# Mutational analysis of a nanobody designed against an RNA 2',3'-cyclic phosphodiesterase

The starting design was a 113-residue nanobody (VHH) modelled against a helix and neighbouring loops of an RNA 2',3'-cyclic phosphodiesterase from an unclassified Marinobacter. All structures and binding effects here were computed, not measured.

Target sequence: MRLFIGLALPAEIKQQVLATQHRCSGARWQNANQLHLTLNFIGQVAEDQAPALCNLVSDFSFTPFSLQLAGAGRFGSHALWLGVVPEEPVIQLYLALRHRLEAQGWPTERRRFRPHITVARLGRDSDCSHYLEVQREFRSVLFGVHQVALFASTQGPQGSQYEVIARSEEPMPPF

Starting binder: QVQLVESGGGLVQPGRSLRLSCAASGYTISGYLIAWYRQAPGKQRELVASILNPGNIAYADSVKGRFTISRDNGKNTVYLQMNSLKPEDTAVYYCNVAVYDYWGQGTQVTVSS

Predicted complex (target, then binder):
């Protein structure tokens, strides 16, 4: 199983992201089910090891915070993305999860973490300069971050497909 | 200018306790993920414990149940209570502010008879 930890986005936020889509030659736009924020990439995991990661994610808790999608960028010839503000709470969430992964002996990514929402996959000849210019000022409405999720990634006819296989626990009402 | 100063290390016998402190100056650490790492001679630095808030604490398996991380935001300080110390706990212990990768100079802990 290919696994990662991330944030699911509210439906309203996904609709605002989809509304930014406009002409960008060579781009393959993500659909609503593909939109997410990746925190910790884990990679290929044997099915008998997946329950340990499900438990790690299910037992994780954190103080909820507000987030806003903000601005656009690209990673070379691979991905077009929207950013987030504030980045600090997201980075701290990533690092706290990385510490739990390391403490249990899971391999962890050593690259610099850059919080983002991938909105399109790019080819070598993609031209997204107009998108980047127009969406430099993009801002979503504020939304709450209350849960992290463990996602399983598979390849389908329209690119990667994601399934949530575990979620962090939300506080229950007193009764 | 940010400084992290570890203290409370020393030489102790197996089975004893020590309390390490990490005092921050020039920066308020309230709300930030703080970690303790340790490095034994000839070994790589390893995570010991970290704290973001009381509901978000991580411990290495080797110290779980023996060590307790806590914070006092009023004193801008993070603590590592180390109980039932073993010779394998011998290392230099470092404090780290994770998001900014700030490190202290370290404090030596030696567990020996």
């Amino acid at each position: 199983m290919r696994l990662f930890i991330g944030l699911a986005l509210p439906a309203e936020i996904k609709q605002q992201v989809l509304a930014t889509q406009h002409r960008c030659s060579g781009a393959r736009w993500q659909n609503a089910n593909q939109l997410h924020l990746t925190l910790n990439f884990i990679g290929q995991v044997a099915e008998d090891q997946a329950p340990a990661l499900c438990n790690l994610v299910s037992d994780f808790s954190f103080t909820p915070f507000s987030l806003q999608l903000a601005g656009a960028g690209r990673f070379g010839s691979h991905a077009l993305w929207l950013g987030v503000v504030p980045e600090e709470p997201v980075i701290q969430l990533y690092l706290a999860l990385r510490h739990r992964l390391e403490a249990q002996g899971w391999p962890t990514e050593r690259r610099r973490f850059r919080p983002h929402i991938t909105v399109a996959r790019l080819g070598r000849d993609s031209d997204c300069s107009h998108y980047l210019e127009v969406q430099r000022e993009f801002r979503s409405v504020l939304f709450g971050v209350h849960q992290v999720a463990l996602f399983a990634s598979t390849q389908g006819p329209q690119g990667s497909q994601y399934e949530v296989i575990a979620r962090s626990e939300e506080p229950m009402p007193p009764f | 200018q940010v400084q992290l100063v570890e203290s409370g290390g020393g030489l102790v016998q197996p089975g004893r306790s020590l309390r390490l402190s990490c005092a921050a100056s020039g920066y308020t650490i309230s709300g930030y993920l703080i970690a303790w790492y340790r490095q034994a001679p000839g070994k790589q630095r390893e995570l010991v414990a970290s704290i973001l808030n009381p509901g978000n604490i991580a411990y290495a398996d080797s110290v779980k149940g023996r060590f307790t991380i806590s914070r006092d935001n009023g004193k801008n300080t993070v603590y590592l209570q180390m109980n039932s110390l073993k010779p394998e706990d011998t290392a230099v212990y470092y404090c780290n502010v994770a998001v900014y990768d700030y490190w202290g100079q370290g404090t030596q802990v030696t567990v020996s008879s």

Residues are numbered sequentially along each chain, without an antibody numbering scheme. In the binder's CDR1, Gly31 and Leu33 made backbone hydrogen bonds to target Gln92, and the Leu33 side chain lay against target Leu95, Ala96 and His99. Binder Tyr37, Leu47, Ser50 and Ala58 also surrounded that histidine. Gly55 and Asn56 of CDR2 met the target loop at Phe60 and Ser61. At the other end, binder Val99 rested on target Ile91 and Gln92, while binder Tyr32 and Tyr100 hydrogen-bonded to target Glu88.

All mutations were in the binder. Each variant was built on and compared with the template, the best design up to that point.

## 1. Y32Q + G55Q + A98Y

With Y32Q + G55Q + A98Y, the binder was predicted to bind far less tightly, and the template was retained. No reliable complex emerged, so the new contacts are unknown. The variant removed the ring that lay against target Glu88 and Gln92, gave CDR2 position 55 a side chain, and added bulk in CDR3 beside target Leu95 and His99.

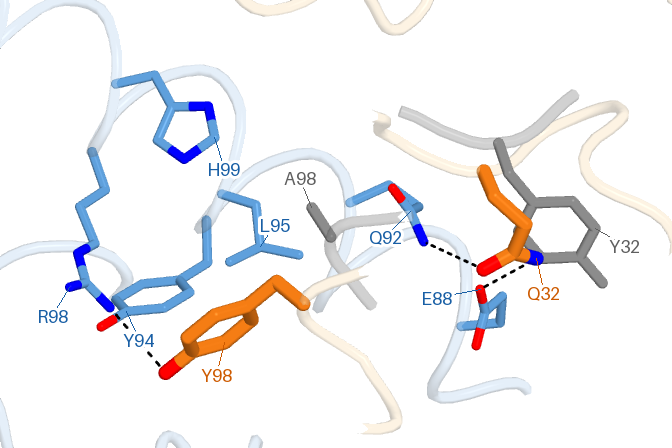
Y32Q and A98Y near target Glu88, Gln92, Leu95 and His99, with old side chains gray, new ones orange and target residues blue. Each close-up shows one of several predicted models, with close polar atoms joined by dashes; the text goes by what most predictions agree on, which may be fewer bonds.

## 2. L52I + A98L

In predicted binding, the L52I + A98L variant was severely impaired and was dropped. Again, no dependable binding geometry was found. Leu52 in CDR2 had only grazed target Gln92, and Ala98 had grazed target Leu95 and His99. Such light contact need not mean spare room, and leucine may have crowded the helix.

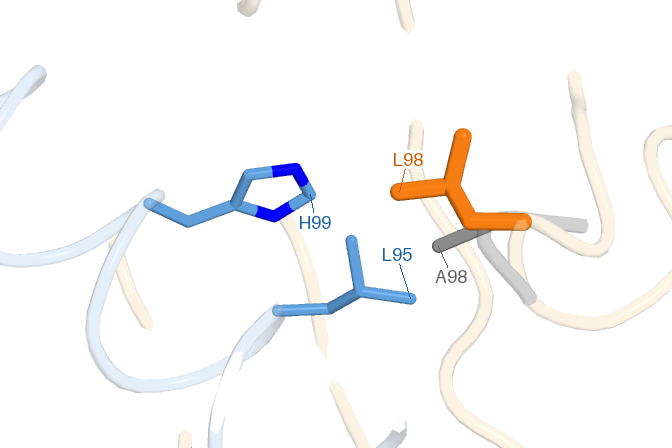
A98L beside target Leu95 and His99.

## 3. L33M + N56D

L33M + N56D seemed, in the model, to hurt binding greatly and was discarded. The complex could not be placed with confidence. Flexible methionine may have fitted target Leu95, Ala96 and His99 less well than leucine, or aspartate may have been unsuited to the site beside target Phe60 and Ser61.

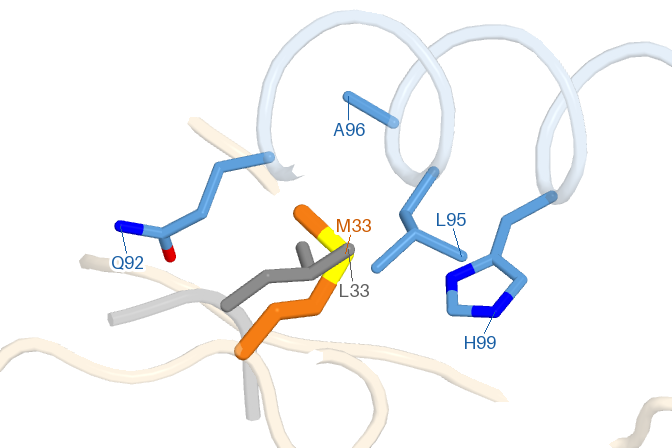
L33M with target Gln92, Leu95, Ala96 and His99.

## 4. G55T + I57Y

The model suggested that G55T + I57Y left affinity about where it was, and the template stood. In CDR2, Thr55 hydrogen-bonded to target Ser61 through its side chain, replacing the glycine's backbone bond, while its backbone reached target Arg100. Tyr57, like the isoleucine, only brushed that arginine.

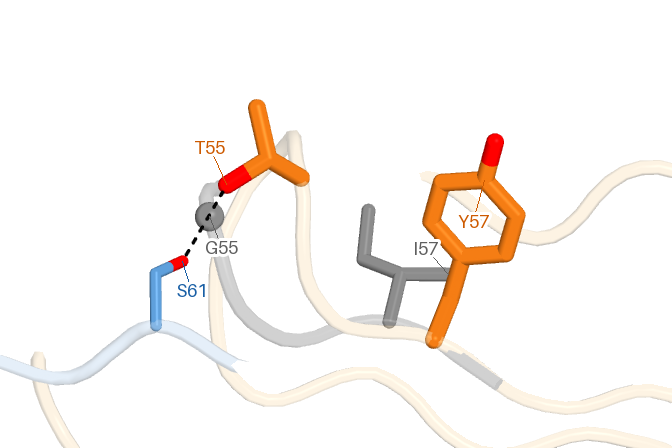
G55T and I57Y with target Ser61.

## 5. N56F + V99F + Y100F

The N56F + V99F + Y100F variant probably bound worse, according to the model, and was not kept. Phe56 lay against target Phe60 and Ala96 but could not hydrogen-bond to the target Ser61 backbone. Phe99 extended to target Glu88, whereas Phe100, lacking a hydroxyl, lost its bond to that residue. Binder Ala58 also left target His99 and Arg100. These losses apparently outweighed the gains, which included binder Tyr37 and Leu47 reaching target Glu102 and Ala103, respectively.

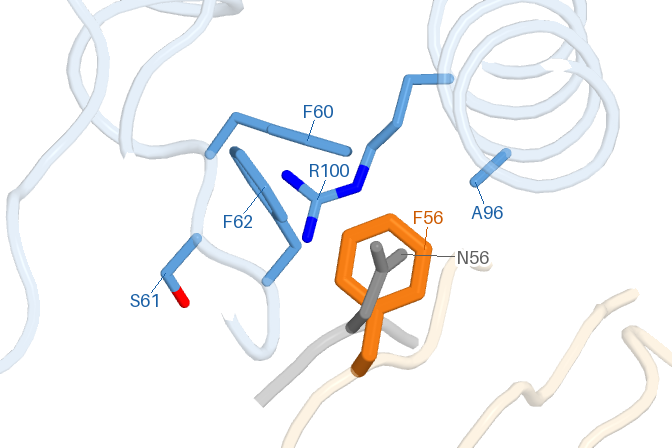
N56F with target Phe60, Ser61, Ala96 and Arg100.

## 6. A98Y + V99L

Once A98Y + V99L was made, the binder was expected to bind far worse, so the template remained. No credible complex was obtained. Leucine changed the shape facing target Ile91 and Gln92, but the feature shared with variants 1 and 2 was a larger residue 98, which suggested crowding near target Leu95.

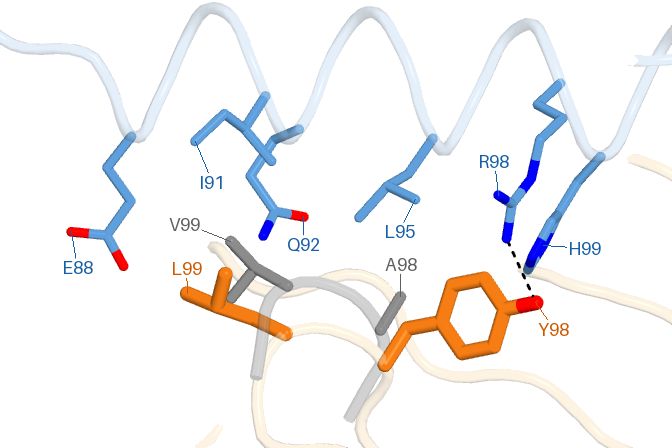
A98Y and V99L with target Glu88, Ile91, Gln92, Leu95 and His99.

## 7. A58V + V99I

With A58V + V99I, the binder was predicted to bind more tightly, and this variant became the template. Val58 kept the alanine's contacts with target His99 and Arg100. Ile99 still met target Ile91 and exchanged target Gln92 for Glu88, against which binder Tyr32 no longer packed. These modestly larger, β-branched side chains may have filled space better, although their contributions were not separated.

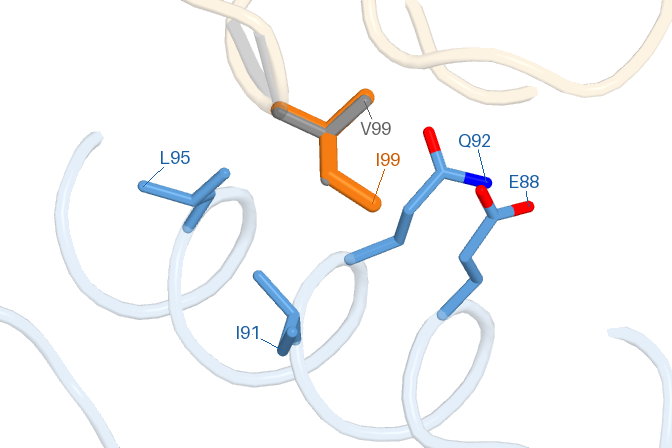
V99I with target Glu88, Ile91, Gln92 and Leu95.

## 8. L33E + G55D

Computed binding of the L33E + G55D variant was strongly impaired, and it was set aside. Glu33 gained a salt bridge to target Arg100 and a hydrogen bond to target His99, but lost contact with target Leu95. Binder Ser50 switched its hydrogen bond from that histidine to the arginine, while Asp55 kept the backbone bond to target Ser61. Burying a carboxylate in place of leucine plausibly cost more than the new polar contacts repaid.

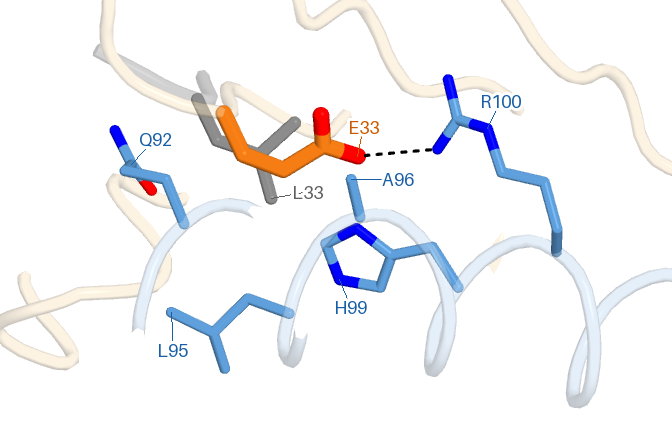
L33E with target Gln92, Leu95, Ala96, His99 and Arg100.

## 9. Y32W + Y100I

Y32W + Y100I appeared to hurt predicted binding and was not adopted. Both tyrosines had hydrogen-bonded to target Glu88. Trp32 offered only packing against target Glu88 and Gln92, and Ile100 found no stable partner. Binder Gly55 also lost its bond to target Ser61. The combined loss of polar contacts may explain the decline.

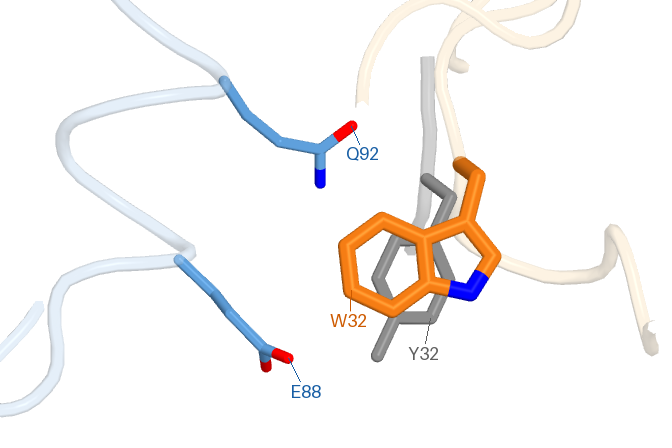
Y32W with target Glu88 and Gln92.

## 10. G31T + G55E

The model suggested that G31T + G55E left affinity roughly unchanged, and the template was kept. Thr31 preserved the bond to target Gln92, which needed only backbone atoms. Glu55 lost its bond to target Ser61 and formed no salt bridge with nearby target Arg100. Binder Asn56 slipped off target Phe60, with little apparent net cost.

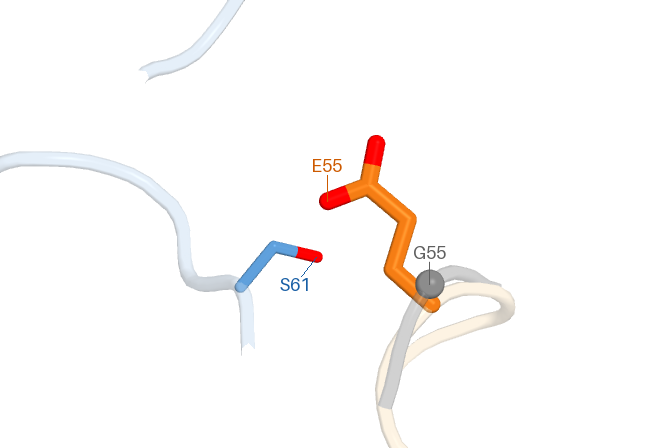
G55E beside target Ser61.

## 11. G55R + N56T

The G55R + N56T variant probably bound better, by prediction, and replaced the template. Both residues kept their predecessors' contacts with the target loop, so direct contacts did not explain the gain. Elsewhere, binder Tyr37 bonded to target Glu102, binder Ile99 reached target Leu95, and binder Tyr32 regained packing against target Glu88, while binder Tyr100 lost its bond there. The nanobody may have settled slightly differently.

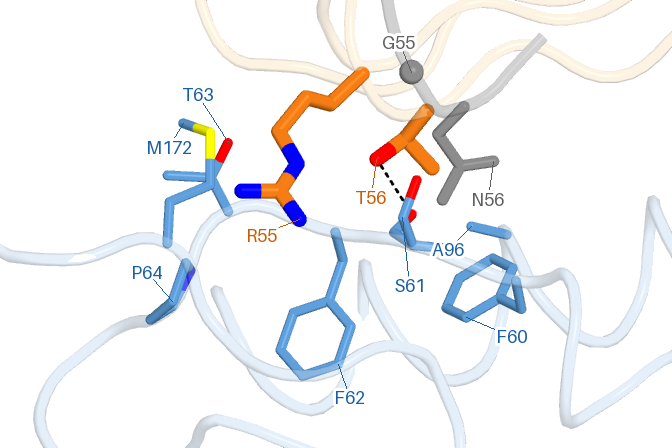
G55R and N56T with target Phe60, Ser61, Phe62 and Thr63.

## 12. S50N + N53Y + A98F

When S50N + N53Y + A98F was made, the binder was expected to bind much worse, and the template stayed. The model yielded no trustworthy arrangement. Ser50 had hydrogen-bonded to target His99, Asn53 in CDR2 had skimmed target Thr63, and Ala98 by now sat against target Leu95. Crowding at position 98 was again plausible, though it was never tested alone.

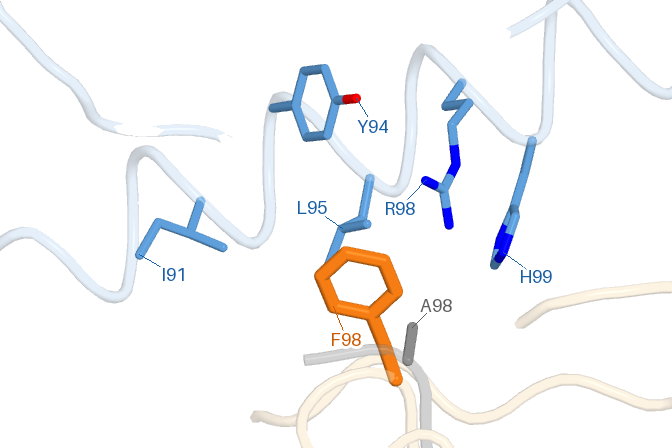
A98F, overlaid on the template's pose, with target Ile91, Tyr94, Leu95 and His99.

## 13. G31N + T56N

With G31N + T56N, the binder was predicted to bind less tightly, and neither mutation was kept. Asn31 retained the backbone bond to target Gln92, and Asn56 added a hydrogen bond to target Arg100. Binder Tyr100 regained target Glu88, but binder Tyr37 lost target Glu102 and binder Leu52 left target Gln92. Threonine at 56 may have supported a better overall fit.

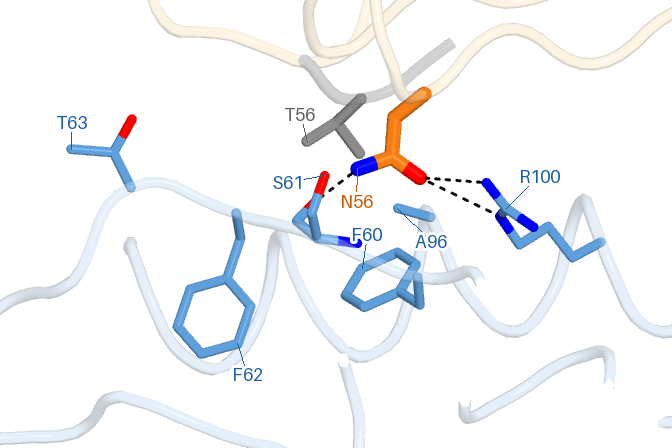
T56N with target Phe60, Ser61, Ala96 and Arg100.

## 14. Y32N + T56N + V58A

In modelled binding, the Y32N + T56N + V58A variant was impaired and was not carried forward. Asn32 traded target Glu88 for a hydrogen bond to target Gln92. Asn56 and Ala58 kept the same partners, yet the Tyr37 and Leu52 contacts lost in variant 13 disappeared again, and binder Ile99 left target Leu95. This was consistent with threonine suiting position 56, without isolating its effect.

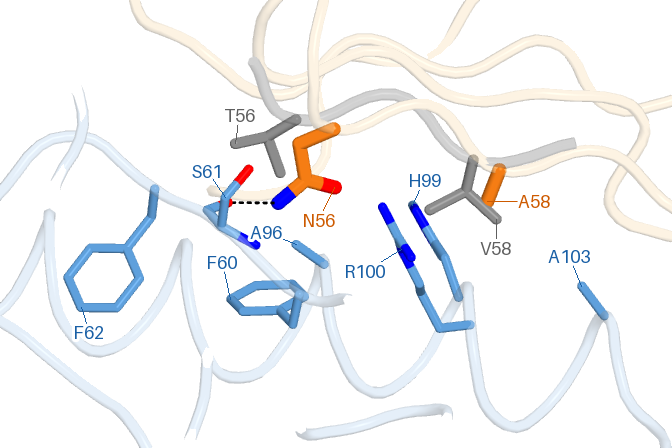
T56N and V58A with target Phe60, Ser61, His99 and Arg100.

## 15. Y32L + N53S + V58I

Y32L + N53S + V58I seemed to help computed binding, and the variant became the template. Ile58 added target Ala96 to its contacts with target His99 and Arg100. Leu32 gave up the hydrogen bond to target Glu88, and Ser53 remained marginal to target Thr63. Binder Arg55 reached target Pro171, and binder Ile99 exchanged target Leu95 for Gln92. Fuller packing at 58 was a plausible but unisolated cause.

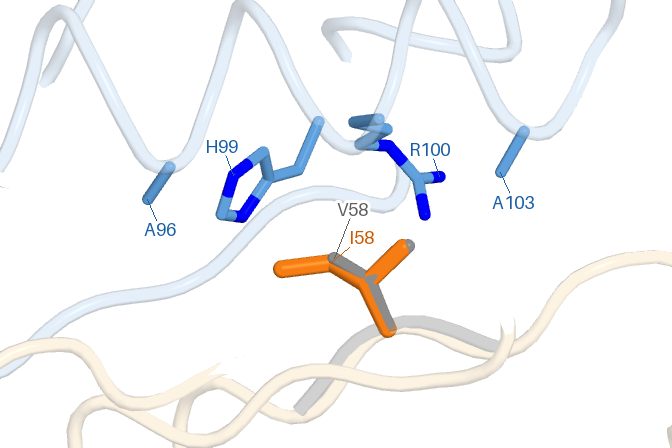
V58I with target Ala96, His99, Arg100 and Ala103.

## The resulting design and the target's preferences

Variant 15 was the best overall, carrying Y32L + N53S + G55R + N56T + A58I + V99I relative to the start. Its interface was modelled with confidence, and its predicted binding was far better than that of the starting design.

Final binder: QVQLVESGGGLVQPGRSLRLSCAASGYTISGLLIAWYRQAPGKQRELVASILSPRTIIYADSVKGRFTISRDNGKNTVYLQMNSLKPEDTAVYYCNVAIYDYWGQGTQVTVSS

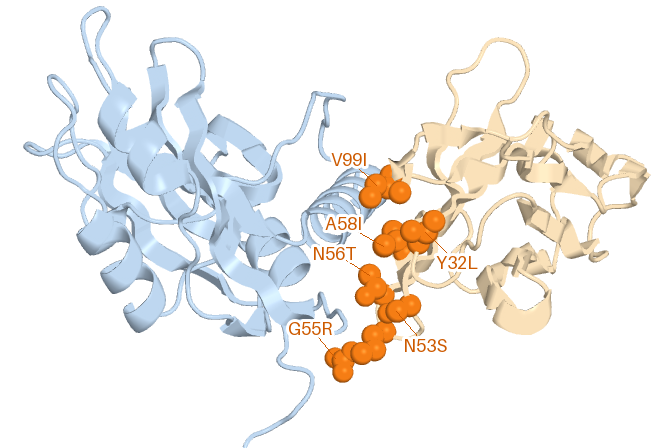
The whole final complex, with the target pale blue, the binder pale orange and side chains that differ from the start as orange spheres.

The predictions favored close, mostly nonpolar packing along the target helix, with leucine at binder position 33 and isoleucine at 58 and 99. Binder Tyr37, Leu47 and Ser50 completed the enclosure of target His99, and backbone bonds from binder positions 31 and 33 held target Gln92. At the target's Phe60 and Ser61 loop, the preferred binder residue 56 was threonine, which can both pack and hydrogen-bond. Position 55 tolerated varied side chains, and hydrogen bonds to target Glu88 were dispensable in the best design.

The predictions argued against enlarging binder Ala98, replacing binder Leu33, or trading nonpolar fit for extra polar contacts. Because mutations were always tested in combination, these preferences remain inferences.